Target, a DUF305 domain-containing protein from the Terrabacteria group (possibly a single domain of it): MEQHFLAQMIPHHEGAVAMAQLALTRAQHPELKRLAQTIIQDQTREIEQMRSWYRAWYGGEVPVGDAGSWDSGTGGGMMGGGMMGGGMMGGGMMSGYTDLRALEAATSFDKEFIEQMVPHHQMAVMMAHMALARADRSEVQQLARSIVTTQTQEIRQMREWYRAWYQ

Starting binder, a nanobody: QVQLVESGGGLVRPGGSLRLSCAASGSILYFRVMGWYRQAPGKQRELVARIFNVGGTDYADSVKGRFTISRDNAKNAVYLQMNSLKPEDTAVYYCNAGPFDSPGAQYWGQGTQVTVSS

The two are predicted to dock like this:
Amino acid sequence: MEQHFLAQMIPHHEGAVAMAQLALTRAQHPELKRLAQTIIQDQTREIEQMRSWYRAWYGGEVPVGDAGSWDSGTGGGMMGGGMMGGGMMGGGMMSGYTDLRALEAATSFDKEFIEQMVPHHQMAVMMAHMALARADRSEVQQLARSIVTTQTQEIRQMREWYRAWYQ
Amino acid sequence: QVQLVESGGGLVRPGGSLRLSCAASGSILYFRVMGWYRQAPGKQRELVARIFNVGGTDYADSVKGRFTISRDNAKNAVYLQMNSLKPEDTAVYYCNAGPFDSPGAQYWGQGTQVTVSS
């Protein structure tokens, strides 16, 4: 359980940080830019922590091939495996991957950022709840609780801004 | 389709240095990870070094302290500085990339030969 959680959550966090890095220069609203700074700071630290645990507990580094298995496993198991189609199961961006091209190309960067980041965070919260239910290691349980708390609050914040700015 | 083109390989004496370059045909901001693998004759391809878009690097134990991977987003390139080269570093070196939008996918260059010989 812990190995799979780390192998999935690390690339998931990397996607969030990559989107947030774009927001440092592209975000129009100061609130969103400040959130992006927080995401980068917090999730980069968590990535380093998870990579350190992976090396210590399993030896070596997360293989590149494992980086996509969560997207396949979360939705793709019902859609036939792989990356194909799994991201749209359940009516949204469910894959946990990021579409940086769409983000850069968007007419409104801030609107597209929230539209990608909210489902992305929801996936992280779901993964963290699964880890809390099954992980034996207190380090993973503690990280998972922090993810649930922090990212749920960030989801609420982004939804509030979306309503204020675009609805 | 993204293309990766390696350069900088060649013949060098033991103790020498080489710098490999991997130029991407498009923005490397869309790659989650890029790196270098090598394959010597009769051996399996092995990871040498990789660098993540979101920071972090991994090195094979055999190259730690001698090789340094870096990236330049403005030039859409990744580099491998190889110092203190040894005959056992002789191999074809391949650039590799994994995209954010298909995290399990991998793109490969065609390779560049590095030969370390007296």
């Amino acid at each position: 359980m812990e190995q799979h959680f780390l192998a999935q959550m690390i690339p998931h966090h990397e996607g969030a940080v990559a989107m947030a890095q774009l927001a440092l220069t592209r975000a129009q609203h100061p609130e969103l830019k400040r959130l992006a700074q927080t995401i980068i700071q917090d999730q980069t630290r968590e990535i380093e922590q998870m990579r350190s645990w992976y090396r210590a507990w399993y030896g070596g580094e997360v293989p590149v091939g494992d980086a996509g298995s969560w997207d396949s496993g979360t939705g793709g198991g019902m859609m036939g495996g792989g990356m194909m189609g799994g991201g749209m199961m359940g009516g949204g961006m469910m894959s946990g991957y990021t579409d940086l091209r769409a983000l850069e190309a968007a007419t409104s960067f801030d609107k597209e950022f929230i539209e990608q980041m909210v489902p992305h965070h929801q996936m992280a919260v779901m993964m963290a709840h699964m880890a809390l239910a099954r992980a034996d290691r207190s380090e993973v349980q503690q990280l998972a609780r922090s993810i649930v708390t922090t990212q749920t609050q960030e989801i609420r914040q982004m939804r509030e801004w979306y309503r204020a700015w675009y609805q | 389709q993204v293309q990766l083109v390696e350069s900088g390989g060649g013949l060098v004496r033991p103790g020498g240095s080489l710098r490999l370059s991997c130029a991407a045909s498009g923005s490397i901001l869309y790659f989650r990870v890029m790196g270098w693998y090598r394959q010597a004759p009769g051996k399996q391809r092995e990871l040498v070094a990789r660098i993540f878009n979101v920071g972090g690097t991994d090195y094979a134990d055999s190259v730690k302290g001698r090789f340094t991977i870096s990236r330049d987003n403005a030039k859409n390139a990744v580099y491998l500085q190889m110092n203190s080269l040894k005959p056992e570093d002789t191999a074809v070196y391949y650039c590799n990339a994994g995209p954010f939008d298909s995290p399990g996918a991998q793109y490969w260059g065609q390779g560049t030969q590095v030969t370390v010989s007296s």

The site combines a helical surface of the target, including Glu14, Ala18, Arg51 and Leu100, with loops bearing Glu61, Val64 and Tyr97. The nanobody meets it with all three of its binding loops, CDR1, CDR2 and CDR3. Numbering is sequential along each chain, and residues belong to the binder unless marked as the target's. All structures and binding changes here are computed predictions, unconfirmed by measurement.

Problem: Would Phe31Leu hurt how the binder sticks to the target?

Solution: Yes, it is predicted to hurt badly, leaving no reliable pose. Phe31 in CDR1 has no steady target contact, so the contacts do not explain this. Its ring may support the shape of the loop.

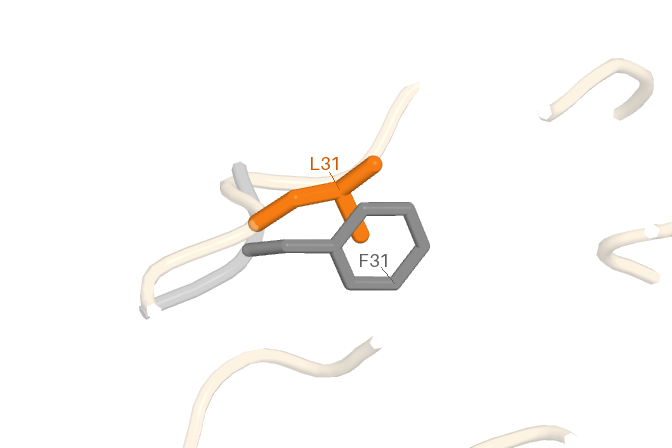
Phe31Leu is laid onto the earlier pose, with the old side chain gray, the new one orange and no target residue (blue in other close-ups) near enough to draw. The close-ups each come from a single predicted structure, whose polar contacts are dashed; the text counts only contacts that most of the models share.

Problem: In the model, does Tyr30Phe/Phe100Trp tighten or loosen the complex?

Solution: It loosens the modelled complex greatly, and no convincing arrangement emerges. Tyr30 in CDR1 rests on target Leu100 and Arg101 and hydrogen-bonds to target Glu104. Phe100 in CDR3 sits against target Glu14, Gly15, Ala18 and Leu100. Either the missing hydroxyl or the bulkier tryptophan could be responsible.

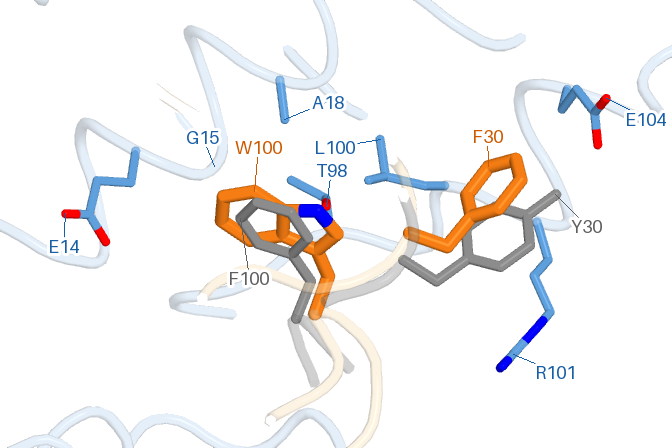
Tyr30Phe/Phe100Trp is shown with target Glu14, Gly15, Ala18, Leu100, Arg101 and Glu104.

Problem: If we swap in Tyr30Phe/Gly98His, does the binder hold on any differently?

Solution: Yes, it is predicted to hold on better, and this becomes the best design so far. Phe30 gives up the hydrogen bond but lies against target Leu100, Arg101 and Glu104. In CDR3, His98 reaches target Val64, where glycine made no steady contact, and the shifted pose brings Phe52 onto that valine too. Neither substitution can take sole credit, but tolerance of Phe30 points to tryptophan as the previous mutant's likelier problem.

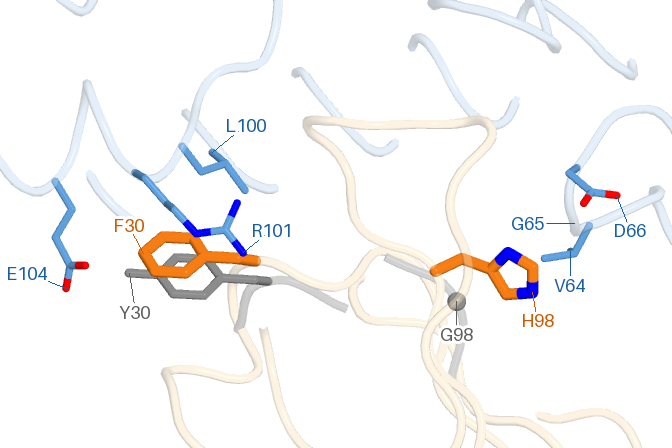
Tyr30Phe/Gly98His is shown with target Val64, Asp66, Leu100, Arg101 and Glu104.

Problem: Can I order Arg32Met without expecting to lose binding?

Solution: No, predicted binding drops sharply. Arg32 in CDR1 lies against target Pro11 and Glu14 and forms a salt bridge with the glutamate. Methionine is long but uncharged, and the mutant finds no dependable pose, suggesting that the charge pair anchors the interface.

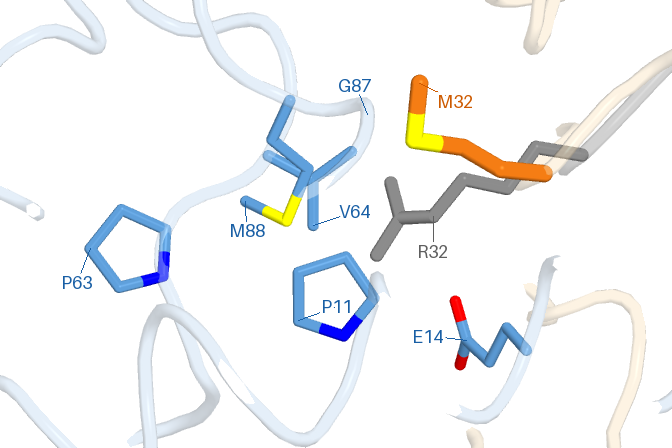
Arg32Met is shown with target Pro11, Glu14 and Val64.

Problem: What is the binding consequence of Phe30Ile/Gly104Asp?

Solution: Reduced binding is predicted. The pose moves, and Ile30 only grazes target Leu100, Arg101 and Glu104, which the flat ring covered. Position 104 in CDR3 has no steady contact before or after. Lost packing is a plausible cause, though aspartate could also disturb the loop.

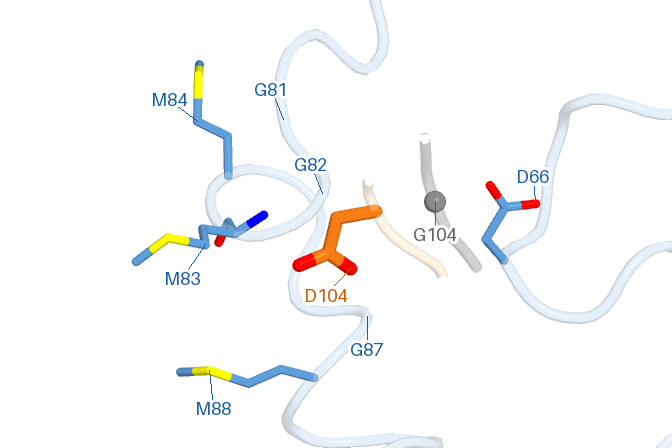
Gly104Asp is shown with target Asp66, Met83, Met84 and Met88.

Problem: Would Val33Ile/Arg50Asn hurt how the binder sticks?

Solution: No, the model suggests no real effect, and the best design so far stays. Ile33 in CDR1 keeps valine's contact with target Val64. In CDR2, Asn50 loses arginine's hydrogen bond to the target Val62 backbone and scarcely reaches target Val64, which Phe52 leaves as the pose shifts. These contacts may be dispensable, or isoleucine may compensate.

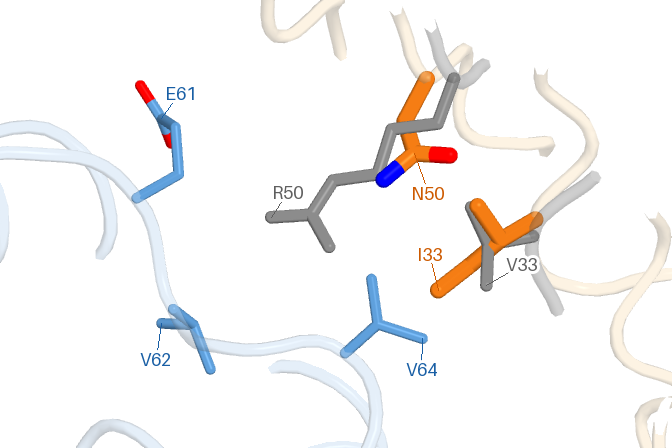
Val33Ile/Arg50Asn is shown with target Glu61, Val62 and Val64.

Problem: Does Val33Tyr/Ser102Gly tighten or loosen the modelled complex?

Solution: It loosens the modelled complex. Tyr33 still meets target Val64, but the pose changes and His98 loses that contact, perhaps crowded out by the ring. Position 102 in CDR3 has no steady contact either way, although glycine could make the loop floppier.

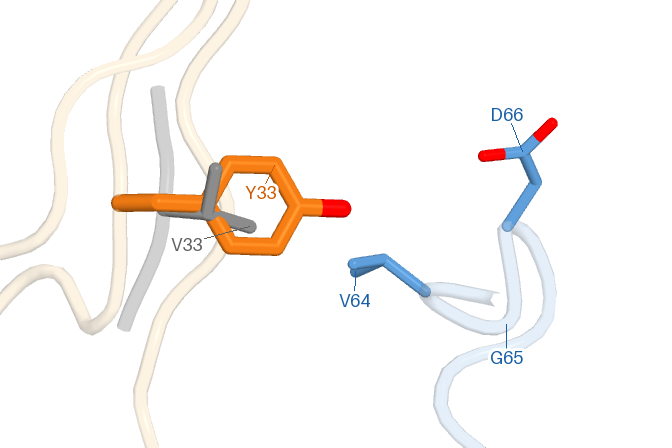
Val33Tyr is shown with target Val64, Gly65 and Asp66.

Problem: With Val33Pro/Phe52Leu swapped in, does the binder's hold change?

Solution: Yes, it is predicted to lose much of its hold, with no trustworthy pose. Val33 touches target Val64, while Phe52 in CDR2 spans target Arg51 and Val64. Proline may distort the backbone, and leucine lacks a flat face to set against arginine; the two effects cannot be separated.

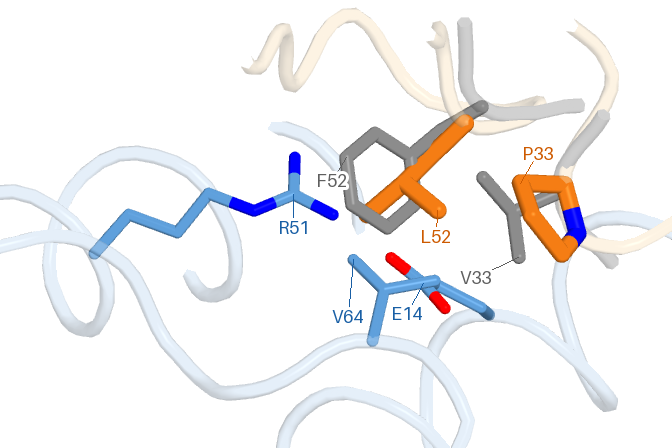
Val33Pro/Phe52Leu is shown with target Glu14, Arg51 and Val64.

Problem: Can I order Leu29Gln/Phe52Val and expect to keep binding?

Solution: No, computed binding falls steeply, and the binder cannot be placed with confidence. Leu29 in CDR1 only brushes target Leu100, whereas Phe52 lies on target Arg51 and Val64. A second large loss on removing this ring suggests that it matters, though a polar Gln29 might also unsettle CDR1.

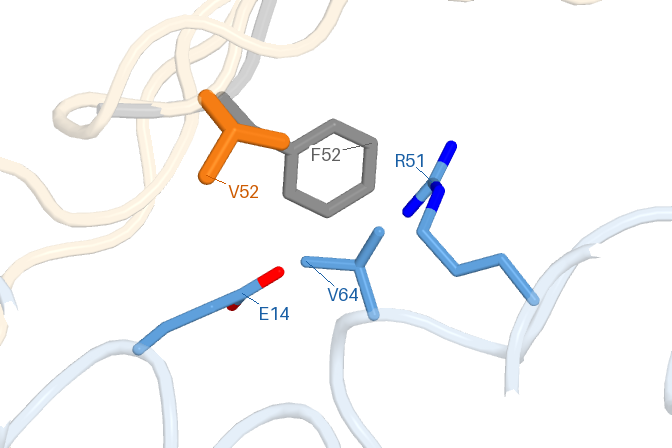
Phe52Val is shown with target Glu14, Arg51 and Val64.

Problem: How would you summarise the effect of Gly56Ser on binding?

Solution: Predicted binding is essentially unaltered, so serine is not kept. Gly56 in CDR2 hardly touches target Arg51; serine rests against it and hydrogen-bonds to target Glu48. In the shifted pose Asp58 gains a salt bridge to target Arg51, but Gly55 loses its backbone hydrogen bond to that residue. The gains and losses may cancel.

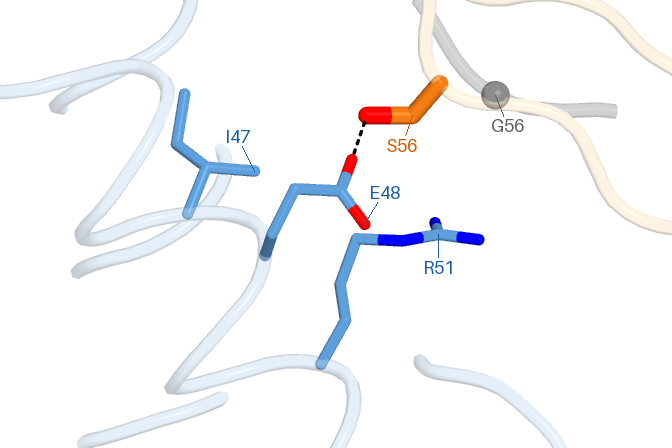
Gly56Ser is shown with target Ile47, Glu48 and Arg51.

Problem: Would Phe52Tyr/Asp58Ser hurt the binder's grip?

Solution: No, it is actually predicted to help, and this is now the best design so far. The pose adjusts, with Tyr52 keeping a ring on target Arg51 while leaving target Val64. In CDR2, Asp58 placed a negative charge beside target Glu61; Ser58 keeps the contact without the repulsion. That relief is a reasonable explanation, but neither substitution is tested alone.

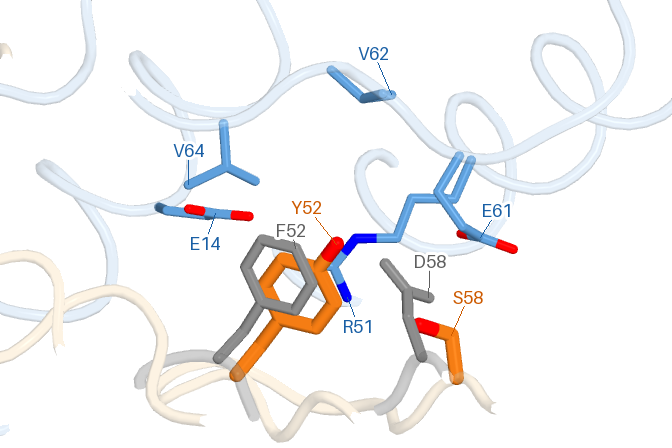
Phe52Tyr/Asp58Ser is shown with target Glu14, Arg51, Glu61 and Val64.

Problem: In the model, does Asn53Leu tighten or loosen the complex?

Solution: It loosens the modelled complex. Asn53 in CDR2 skims target Ala18 and Gln21. Leucine settles against the alanine, and Val54 gains contact with target Thr44, so the contacts do not account for the loss. Asparagine may suit the loop's turn better.

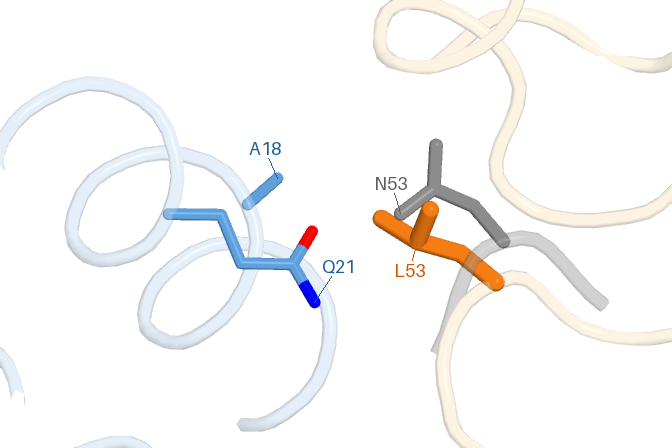
Asn53Leu is shown with target Ala18 and Gln21.

Problem: If we swap in Val33Thr/Arg50Gly, does the binder hold on differently?

Solution: Yes, its predicted hold is far weaker. Thr33 touches target Val64 and Trp70, while Gly50 loses arginine's contact with the valine and just grazes the tryptophan. As the pose shifts, Tyr52 gains a hydrogen bond to the target Val62 backbone, but His98 leaves target Val64. Poorer cover of this nonpolar side chain may outweigh the new contacts.

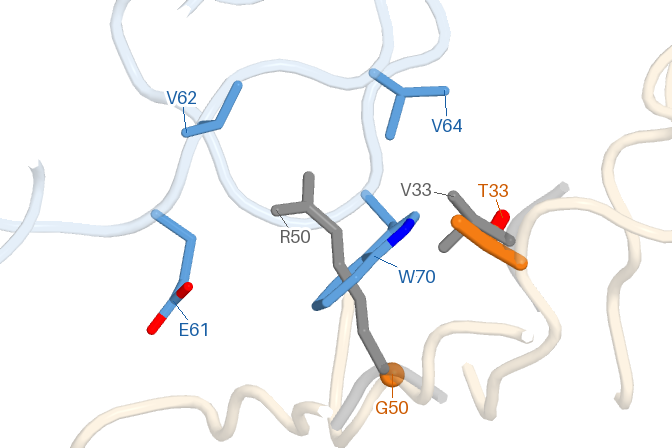
Val33Thr/Arg50Gly is shown with target Glu61, Val62, Val64 and Trp70.

Problem: Can I order Tyr52Arg without expecting weaker binding?

Solution: No, the model predicts a drop. Arginine gains a salt bridge with target Glu14, but puts a positive charge beside target Arg51, where the ring used to lie. Ser58 also loses target Glu61, and Pro103 loses target Tyr97. Repulsion and lost packing probably cost more than the bridge returns.

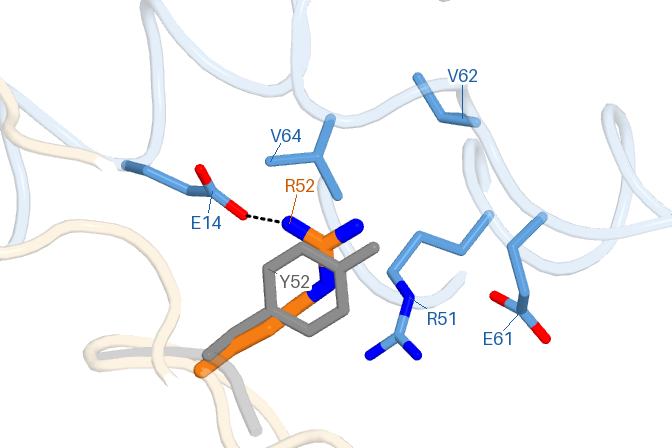
Tyr52Arg is shown with target Glu14, Arg51 and Glu61.

Problem: What is the binding consequence of Gly55Val?

Solution: Enhanced binding is predicted, making this the best design so far. Valine retains this CDR2 position's backbone hydrogen bond to target Arg51 and adds packing against target Thr44, Ile47 and Glu48. Val54 loses its own backbone bond to that arginine, but covering the helical surface with a compact nonpolar group seems to be worth more.

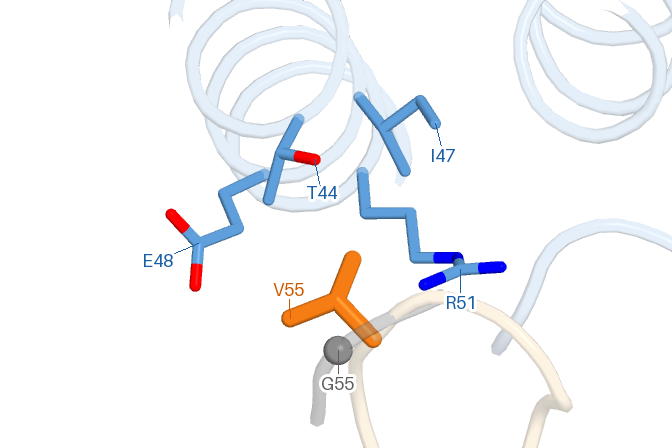
Gly55Val is shown with target Thr44, Ile47, Glu48 and Arg51.

Problem: Would His98Tyr/Phe100Met hurt how the binder sticks?

Solution: Yes, it is predicted to hurt a great deal. In the current design His98 both touches target Val64 and hydrogen-bonds to target Asp66; tyrosine keeps only the first contact. Met100, in an altered pose, retains target Ala18 and Leu100 but loses target Glu14 and Gly15. Either loss could contribute.

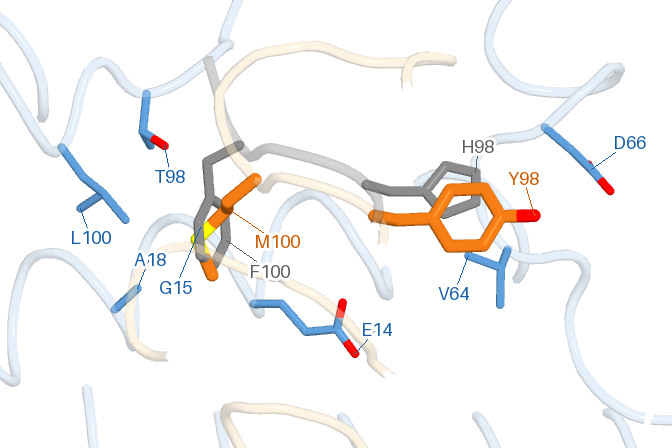
His98Tyr/Phe100Met is shown with target Glu14, Gly15, Ala18, Val64, Asp66 and Leu100.

Problem: Does Ser102Thr tighten or loosen the modelled complex?

Solution: Neither; predicted binding is about the same, and serine stays. Ser102 only brushes target Tyr97, and threonine makes no steady contact, so this CDR3 side chain seems to contribute little.

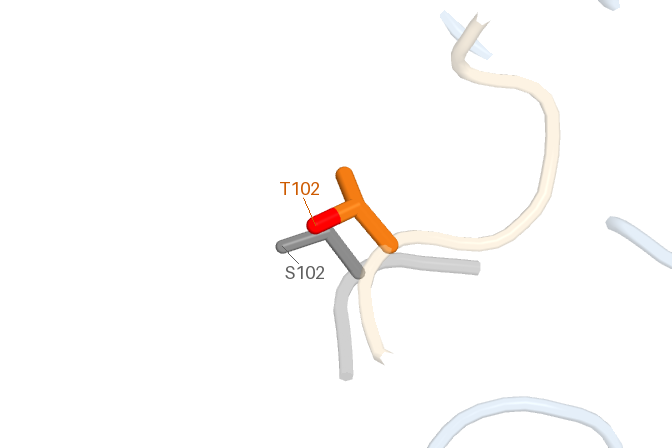
Ser102Thr is shown, with no target residue near enough to draw.

The best design overall carries Tyr30Phe/Phe52Tyr/Gly55Val/Asp58Ser/Gly98His: QVQLVESGGGLVRPGGSLRLSCAASGSILFFRVMGWYRQAPGKQRELVARIYNVVGTSYADSVKGRFTISRDNAKNAVYLQMNSLKPEDTAVYYCNAHPFDSPGAQYWGQGTQVTVSS

It is predicted to bind far better than the starting nanobody, although confidence in its modelled interface is only moderate.

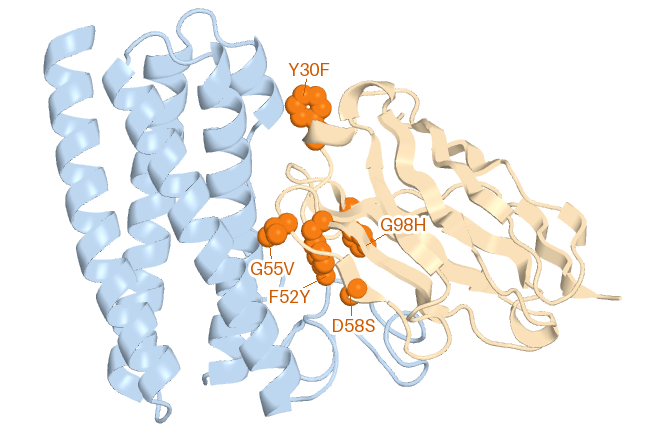
The final complex has the target in pale blue, the binder in pale orange and the side chains that differ from the start as orange spheres.

On the target's helices, the predictions favor a positive Arg32 paired with target Glu14, and a compact nonpolar Val55 against target Thr44, Ile47 and Glu48. Single substitutions support both. They also favor aromatic rings at three positions: 30 over target Leu100 and Arg101, 52 against target Arg51, and 100 over target Gly15 and Ala18, where phenylalanine appears to be the best fit tried. Much of the evidence for these rings comes from paired substitutions.

On the target's loops, the predictions favor covering target Val64 with Val33, Arg50 and His98, and setting a neutral Ser58 beside target Glu61. In the final model, target Asp66 forms a salt bridge with Arg50 and hydrogen bonds with His98, Gln106 and framework Tyr37, while Asp101 pairs with target Arg101.

The predictions argue against like charges beside target Arg51 or Glu61, against stripping the packing from target Val64, and against leucine in place of Phe31 or Asn53, even though those two residues make little or no target contact.